# Swapping Side Chains on a Minibinder for an Acetyltransferase

Our target was a bacterial GNAT family N-acetyltransferase.

Target sequence: MAELSPLRERVVAPRALPMPVSDDEVTWRPATAADAQAIFDCARAIDAAEHPHYVTTREEIEEELGHSYVDLEHDSLIAVDPDGHALAYGLAILGPSQDTLVRSILTGGVRPSARGRHLGRAVLAWQEARALQQFAGSDKRLPGWMIVWTFERAEATIRLAHRAGFRIARYFLELRRDLSKPVIPQQLAGFDIVPFDASRSEAVRLARNDAFRDHWGSQPTTEENWNDMVARSTFRPDLSFLAIAPDGRIAGFVLSEVNEEDFEPQGFSSAYIDLVGVPRAFRRRGVAPALLTRTLEAIAAAGLEMAVLDVDAESPTGALGLYTHLGFAEANRSLQLNKEF

Starting binder: RRHYHENPGSWLWQFIEYLDYIGLGDLDYAEKLFKEKLESQKEFHDKYGLDFEERLEQIEKELEQELEDSDDPKMQEAFRIMLEEVEKMLERRR

In silico complex, binder last:
Amino acid sequence: MAELSPLRERVVAPRALPMPVSDDEVTWRPATAADAQAIFDCARAIDAAEHPHYVTTREEIEEELGHSYVDLEHDSLIAVDPDGHALAYGLAILGPSQDTLVRSILTGGVRPSARGRHLGRAVLAWQEARALQQFAGSDKRLPGWMIVWTFERAEATIRLAHRAGFRIARYFLELRRDLSKPVIPQQLAGFDIVPFDASRSEAVRLARNDAFRDHWGSQPTTEENWNDMVARSTFRPDLSFLAIAPDGRIAGFVLSEVNEEDFEPQGFSSAYIDLVGVPRAFRRRGVAPALLTRTLEAIAAAGLEMAVLDVDAESPTGALGLYTHLGFAEANRSLQLNKEF
Amino acid sequence: RRHYHENPGSWLWQFIEYLDYIGLGDLDYAEKLFKEKLESQKEFHDKYGLDFEERLEQIEKELEQELEDSDDPKMQEAFRIMLEEVEKMLERRR
Repeated sequence: MAELSPLRERVVAPRALPMPVSDDEVTWRPATAADAQAIFDCARAIDAAEHPHYVTTREEIEEELGHSYVDLEHDSLIAVDPDGHALAYGLAILGPSQDTLVRSILTGGVRPSARGRHLGRAVLAWQEARALQQFAGSDKRLPGWMIVWTFERAEATIRLAHRAGFRIARYFLELRRDLSKPVIPQQLAGFDIVPFDASRSEAVRLARNDAFRDHWGSQPTTEENWNDMVARSTFRPDLSFLAIAPDGRIAGFVLSEVNEEDFEPQGFSSAYIDLVGVPRAFRRRGVAPALLTRTLEAIAAAGLEMAVLDVDAESPTGALGLYTHLGFAEANRSLQLNKEF
Repeated sequence: RRHYHENPGSWLWQFIEYLDYIGLGDLDYAEKLFKEKLESQKEFHDKYGLDFEERLEQIEKELEQELEDSDDPKMQEAFRIMLEEVEKMLERRR
């Protein structure tokens, strides 16, 4: 393949990016950290309408607004009503890791009660313009992706993105493992399986970056993003496991969290498995099945009804694979839409 | 959000780990399953407007790496069979 020109040469960006036009019912401005509660309330209203099985936490909103690589003044907008409630919000988040891609992740949405007022179109158009500015400032000789992620049932969002030139790039499946059915432990010779321990956190981050280096769309996770994940109040080191090779290397990992706010809307208790990985050097030695079954046993012993994870989409019919063999079944779909440069 | 956790959940990873886990067994059956998975993946990509040729090229590279890394003659033969099928599908699209 011929080497790409710098990304700044493959995009055209506006020099100025004013806020959308405000009126007496809607004020548009950049978001600040002080908007965390208003954004959280908006995000929860969206969750309840579109994906009641998965709810946003206040902690996640605070993290998103507070990342060192997010310039809220220039990378965000919020639409507020006269009472200060968020009707819509959006961020264009330029990803800090740019090893194989330059990604601008367009997060946000429109409060359901405020839909039908063109707010979603205004948010997305603004975010695209900002992402173009971010790309126009990049000398990377890499593809540029604008990314929208949403649930399959969010048809209006999908149509809006398609009209803006986004195309579906990947589907993901939410898989659930019913823990009322027995877990058959898998023996693992030659490795020690131990709970996640904070003293090994950096080694696990490096193992994750190694395991995922060729995964579609993946970039290395930074220390900031990693430390946020393992410091979350929902993170469960007691439901997270490592495979340790004889020489002390991390041969595999399964990291899990529990968000109790999911339980009522989804109708069951659960742990969410955030990461499953096996560095290439340790693949095809039984590490993943052993780690997964140990994790499932721990989640069941904690009294939780389900284990949940997301994977790249496959055809739902006739599929055999590791997760389905271990008793996971498809529950929901989500998708990534890209605009590529 | 959780969808940015790049779980190794692609069907290819699951399929390879599954074959290794069950000990491969019957090569003809493994080939049949792989062909079914490729056709299913093609239908999925076509339905949603995804670039299946690009996906096949990614699969080809991954299988080449798996073949290079393998010391197990049975798994090596399985990867060669899978590569042959991927190469046939790439040739048909050209």

All the structures and binding effects here were predicted by computer, and none was measured in a laboratory.

## 1. Trp13Glu and Asp69Gln

We began with two binder swaps, Trp13Glu and Asp69Gln. Trp13, in helix 1, rested against target Arg283, while Asp69, in helix 3, formed a salt bridge with target Arg280.

Following these swaps, the complex showed poorer predicted binding than with the parent sequence, meaning the best design so far. The mutant could not be placed reliably on the target, so we could blame neither swap individually.

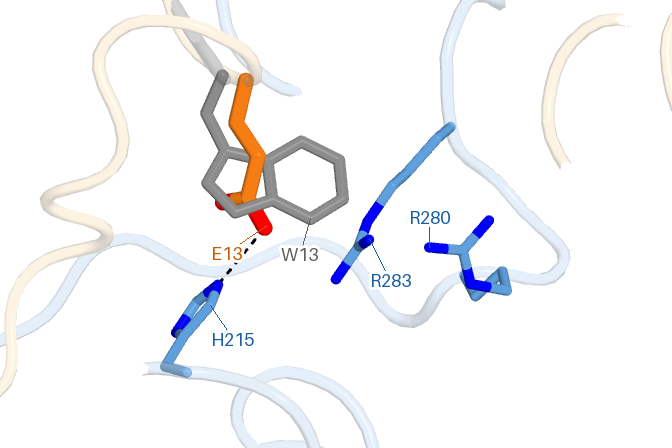
Trp13Glu, with the old side chain gray, the new one orange, and target His215, Arg280 and Arg283 blue. Only one of the repeated predictions is pictured each time, with dashes for its possible hydrogen bonds; the text counts only contacts that most of the models share.

## 2. Trp13Tyr and Leu33Met

Next, Trp13Tyr put a smaller aromatic beside target Arg283, and Leu33Met replaced a helix 2 leucine lying against target Leu320.

This variant was modelled as a severely compromised binder. Its position was uncertain, leaving no contacts to explain why these conservative swaps together cost so much.

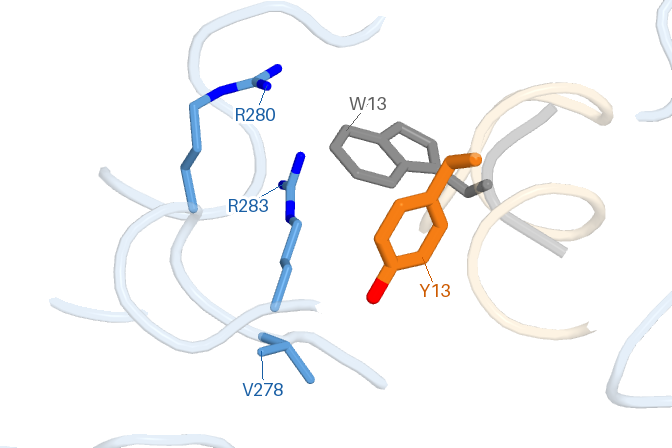
Trp13Tyr with target Val278, Arg280 and Arg283.

## 3. Glu6Tyr and Gln58Leu

Glu6, in the binder's N-terminal loop, paired with target Arg208, and Gln58, in helix 3, only grazed target Arg170 and Trp216. They became tyrosine and leucine.

Against the parent sequence, the prediction was weaker binding. Both swaps made the surface less polar, but without a dependable structure the cause stayed open.

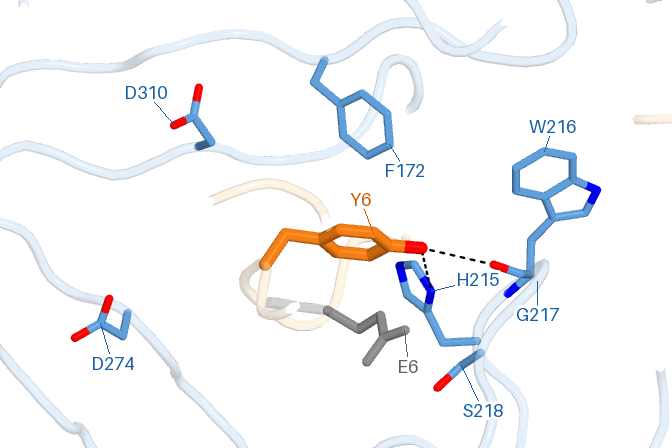
Glu6Tyr with target residues including Phe172, His215 and Trp216.

## 4. Asp69Trp

Asp69Trp came alone, replacing the helix 3 aspartate that paired with target Arg280.

Following this swap, the complex showed impaired binding in the prediction, with no trustworthy placement. A bulky, uncharged ring may have suited this arginine-rich patch less well than a small acid.

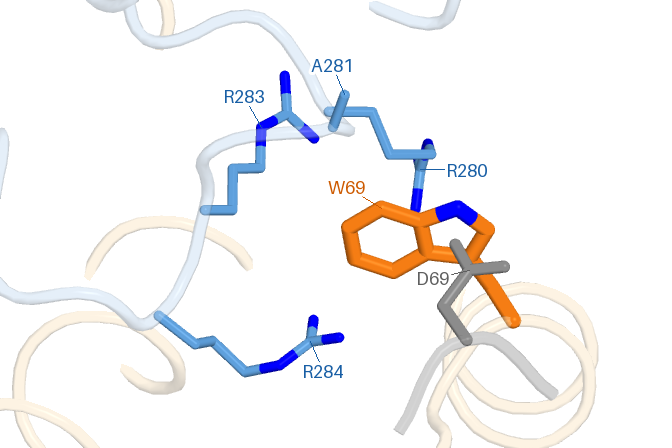
Asp69Trp with target Arg280, Ala281, Arg283 and Arg284.

## 5. Trp13Glu and Phe44Leu

Trp13Glu again removed the ring beside target Arg283. This time it came with Phe44Leu, where helix 2 met target Tyr171 and Ala313.

The variant behaved as a compromised binder in the calculations. No clear binding mode emerged, so lost aromatic packing at either site was only a guess.

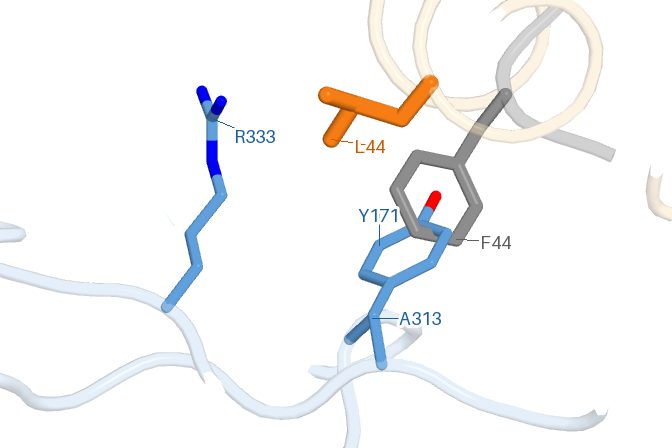
Phe44Leu with target Tyr171, Ala313 and Arg333.

## 6. Gly9Pro

Gly9Pro changed the binder's loop just ahead of helix 1, where glycine had lightly brushed target Val311, Asp312 and Tyr323.

Compared with the parent sequence, predicted binding was far stronger, and the swap was carried forward. The binder shifted, and Pro9 made a backbone-to-backbone hydrogen bond with target Asp312. Binder Pro8 settled against target Phe172 and Asp312, and binder Asn7 bonded to the backbone of target Trp216, although Asp69 lost its salt bridge to the target. Proline restricts a backbone that glycine leaves flexible, so it probably held the loop in a shape that fitted.

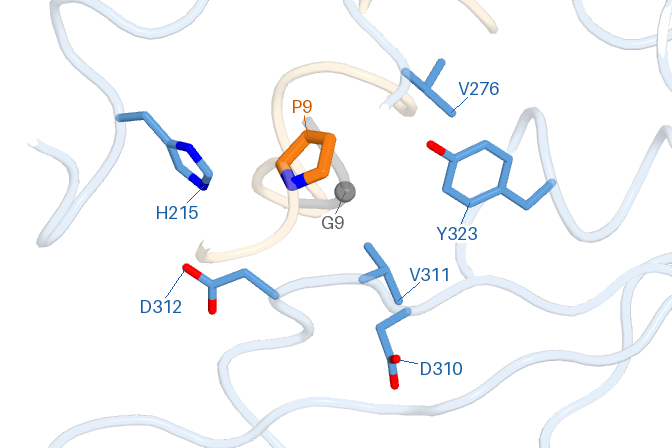
Gly9Pro with target residues including His215, Val276 and Asp312.

## 7. Pro8Ser and Lys37Arg

Pro8Ser replaced the loop proline nestled against target Phe172 and Asp310 through Asp312. Lys37Arg replaced a helix 2 lysine that hydrogen-bonded to the target backbone at Ala313, Ser315 and Thr317.

Following these swaps, modelled binding was greatly impaired. Ser8 stayed against target Phe172 and Val311, but Arg37 traded the lysine's bonds for a bond to the backbone of target Gly318. Arginine's broader tip may have fitted that loop poorly, though this mutant did not separate the swaps.

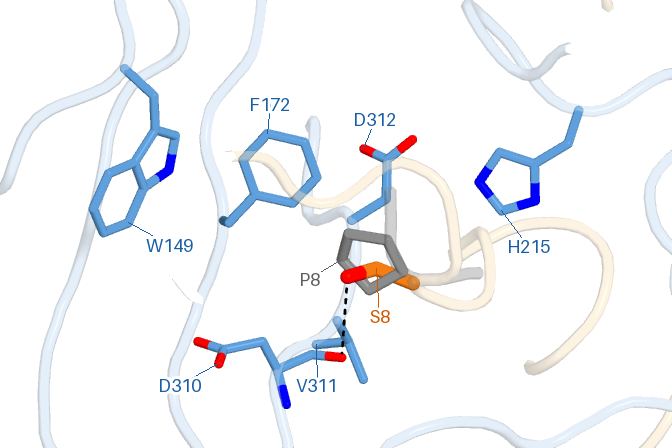
Pro8Ser with target residues including Phe172, Asp310 and Val311.

## 8. Gln41Val and Tyr48Trp

Gln41Val and Tyr48Trp both fell in binder helix 2. Gln41 hydrogen-bonded to target Glu314 and touched Ser315, while Tyr48 leaned on target Ile168.

The variant was predicted to be an improved binder and became the parent sequence. Val41 lay against target Glu314, Trp48 stayed on target Ile168, and binder Leu33 and Phe44 picked up target Leu320 and Ala169, respectively. Better nonpolar packing along the helix plausibly outweighed the lost hydrogen bonds, but the credit belonged to the pair.

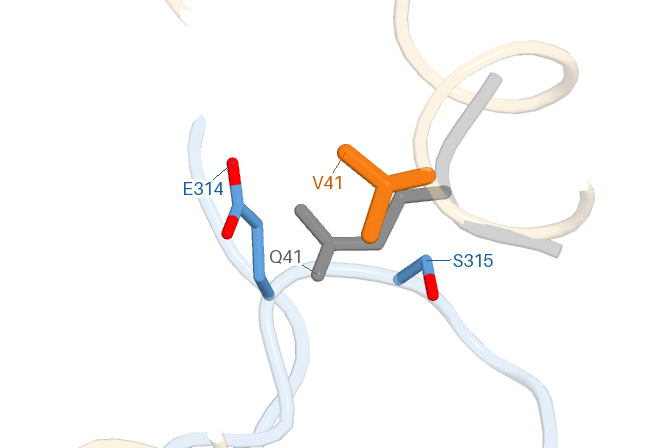
Gln41Val with target Glu314 and Ser315.

## 9. Arg2Asn and Arg55Lys

Then came Arg2Asn and Arg55Lys. Binder Arg2 lay against target Tyr54 and Tyr272, and Arg55, in helix 3, formed a salt bridge with target Glu314 while sitting near target Arg170.

Relative to the parent sequence, computed binding was far weaker. Asn2 found no lasting contact, and Lys55 lost the salt bridge but remained near the like charge of Arg170. Either loss could have mattered.

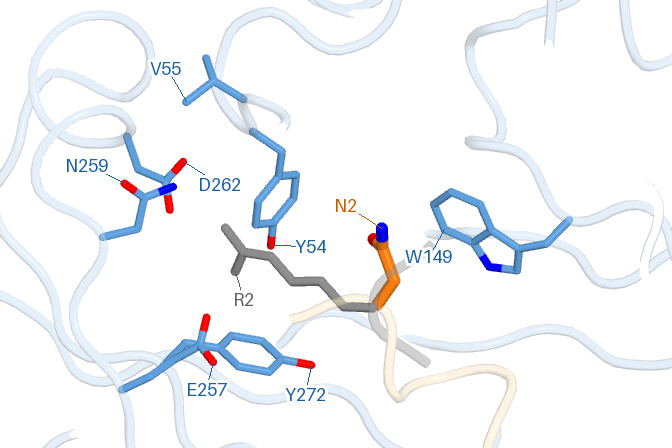
Arg2Asn with target residues including Tyr54, Asp262 and Tyr272.

## 10. Glu6Asp

Glu6Asp shortened the binder loop's acid, which paired with target Arg208 and touched Leu275.

Following this swap, predicted binding was essentially unchanged, and the parent sequence stayed. Asp6 kept the same contacts, suggesting that the extra length was dispensable.

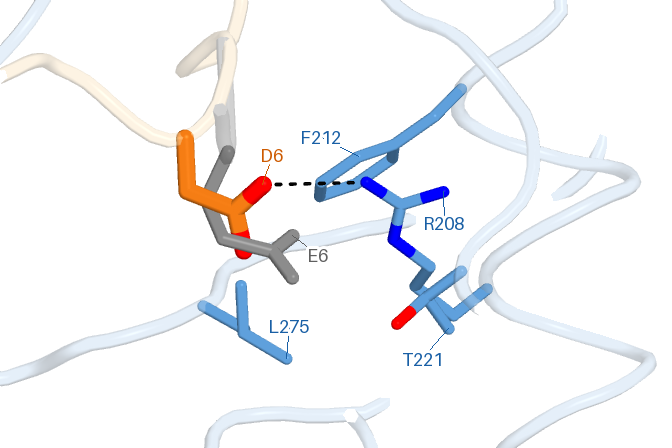
Glu6Asp with target Arg208, Phe212, Thr221 and Leu275.

## 11. Lys37Glu

Lys37Glu reversed a charge in binder helix 2. The lysine had hydrogen-bonded to target Ser315 and the backbone of Ala313 and Thr317, while resting on Leu320.

This variant behaved as a badly compromised binder in the model. Glu37 merely touched target Ala319. Lysine can donate hydrogen bonds to backbone carbonyls and a charged glutamate cannot, which likely explained the drop.

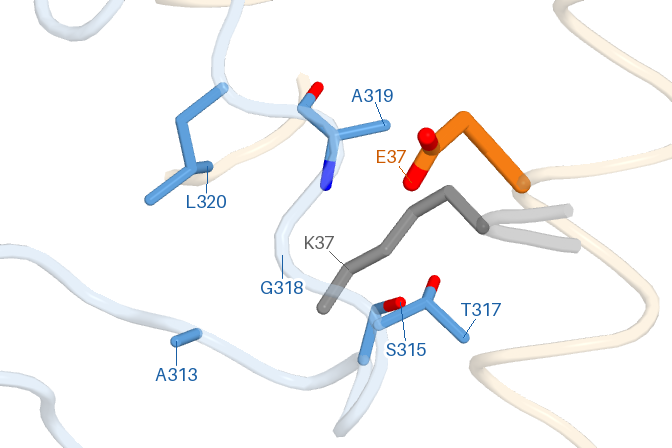
Lys37Glu with target residues including Ala313, Ser315, Thr317 and Ala319.

## 12. Pro9Phe and Glu66Asp

Pro9Phe replaced the proline that touched target His215 and Val276 and bonded to Asp312. Glu66Asp shortened a helix 3 acid bridging target Arg280 and Arg284.

Against the parent sequence, expected binding was much weaker. Phe9 kept the backbone bond, but neighbouring Pro8 lost target Phe172 and Asp310, and Asp66 reached only target Arg280. A disturbed loop, a shorter reach or both may have been responsible.

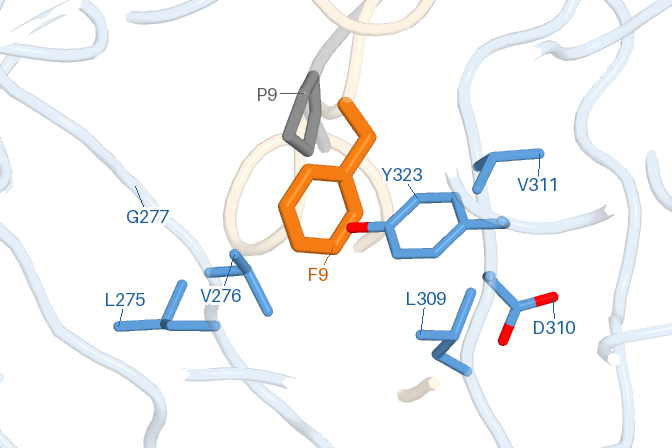
Pro9Phe with target residues including Val276, Val311 and Tyr323.

## 13. Lys37Leu and Val41Leu

Lys37Leu and Val41Leu put leucines into helix 2, where Lys37 bonded to target Ala313, Ser315 and Thr317, and Val41 touched target Glu314.

Following these swaps, the complex showed sharply impaired predicted binding. Leu41 still met target Glu314, whereas Leu37 scarcely reached target Thr317. The missing lysine bonds were the likeliest cause, as in the other mutants at position 37, although Leu41 may have contributed.

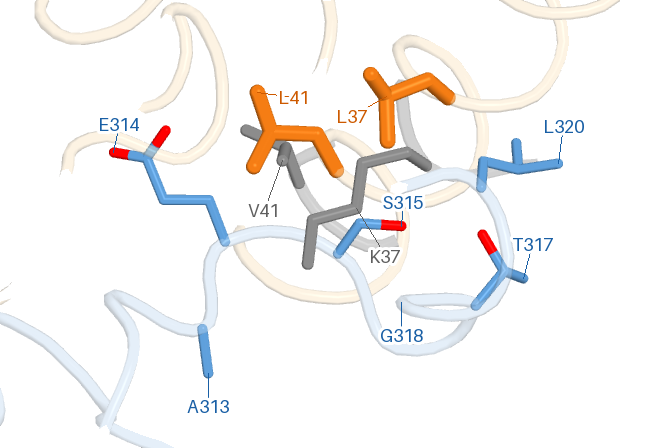
Lys37Leu and Val41Leu with target residues including Glu314, Ser315 and Thr317.

## 14. Tyr21Leu

Tyr21Leu removed a helix 1 ring that hydrogen-bonded to target Gln186 and lay against Pro289, Leu322 and His325.

The variant was modelled as roughly equivalent to the parent sequence and was not kept. Leu21 lost the hydrogen bond but still contacted target Pro289 and His325, so nonpolar packing appeared sufficient here.

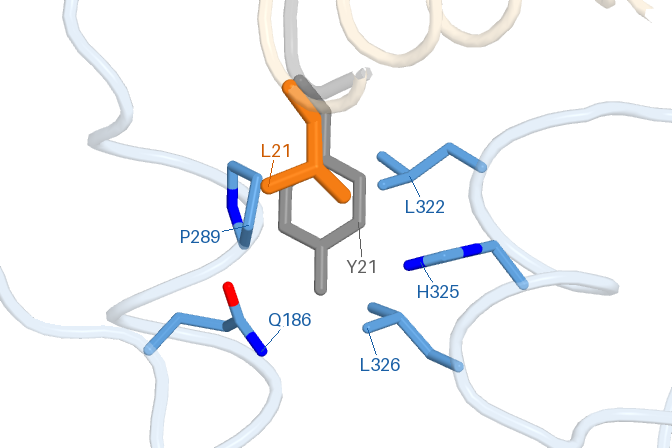
Tyr21Leu with target residues including Gln186, Pro289 and His325.

## 15. Pro9Tyr

Pro9Tyr, on its own, changed the binder proline that sat against target His215 and Val276 and bonded to the backbone of Asp312.

Compared with the parent sequence, predicted binding was weaker. Tyr9 made only glancing contacts and lost the backbone bond, supporting the idea that loop shape mattered more here than side-chain bulk.

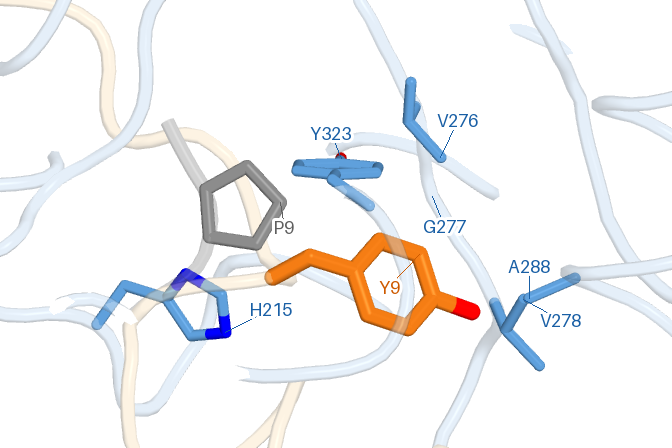
Pro9Tyr with target residues including His215, Val276 and Tyr323.

## 16. Arg1Gly and Glu6Asp

Arg1Gly removed the binder's first side chain, which only skimmed target Tyr54 and Trp149. Glu6Asp again shortened the partner of target Arg208.

Following these swaps, computed binding was about the same, and neither was retained. Gly1 and Asp6 made only faint contacts, while binder Arg2 gained a salt bridge with target Glu257. The bridge to Arg208 was apparently dispensable, or its loss was offset.

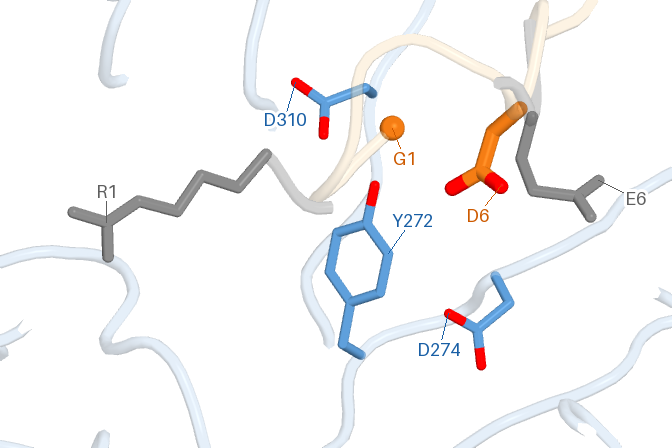
Arg1Gly and Glu6Asp, with the old binder overlaid on the new pose, and target Tyr272, Asp274 and Asp310.

## 17. Pro8Ser

Pro8Ser now came alone, replacing the binder proline beside target Phe172, Asp310, Val311 and Asp312.

In the prediction, this variant behaved much like the parent sequence, which stayed in place. Ser8 preserved most of the packing and added a backbone hydrogen bond with target His215. That pointed toward Lys37Arg as the trouble in mutant 7, though the parent sequence had since changed.

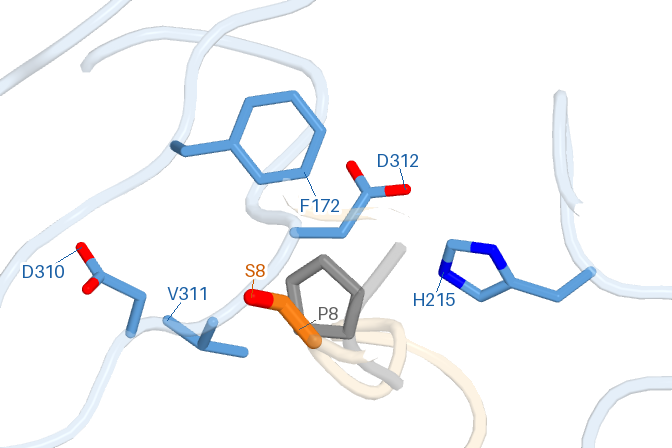
Pro8Ser with target Phe172, His215, Asp310, Val311 and Asp312.

## What the predictions favored

The best design carried Gly9Pro, Gln41Val and Tyr48Trp. It had a confidently modelled interface and was predicted to bind far better than the starting binder.

Final binder: RRHYHENPPSWLWQFIEYLDYIGLGDLDYAEKLFKEKLESVKEFHDKWGLDFEERLEQIEKELEQELEDSDDPKMQEAFRIMLEEVEKMLERRR

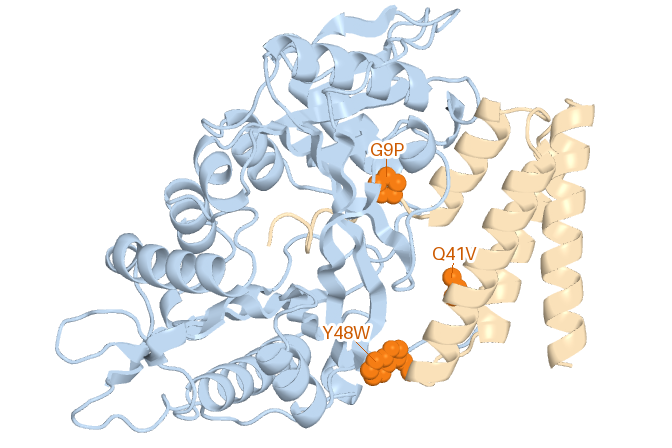
The final complex, with the target pale blue, the binder pale orange and the side chains changed from the start as orange spheres.

So what did this target want? The predictions most clearly favored proline at binder position 9, probably to shape the loop against target Asp312, and lysine at 37, donating hydrogen bonds to the target around Ala313, Ser315 and Thr317. They also favored valine at 41 together with tryptophan at 48, flanking binder Phe44 along helix 2.

Other positions were tested only in pairs, so the evidence was softer. It supported keeping binder Arg2 against the target tyrosines, Trp13 and Phe44 as large aromatics, Arg55 beside target Glu314, and Glu66 reaching target Arg280 and Arg284. There was more freedom at binder positions 1, 6, 8 and 21, which tolerated glycine, aspartate, serine and leucine, respectively.

The predictions argued against glycine or an aromatic ring at 9, tryptophan at 69, and giving up the lysine at 37, where even the mutant that kept a positive charge fared far worse.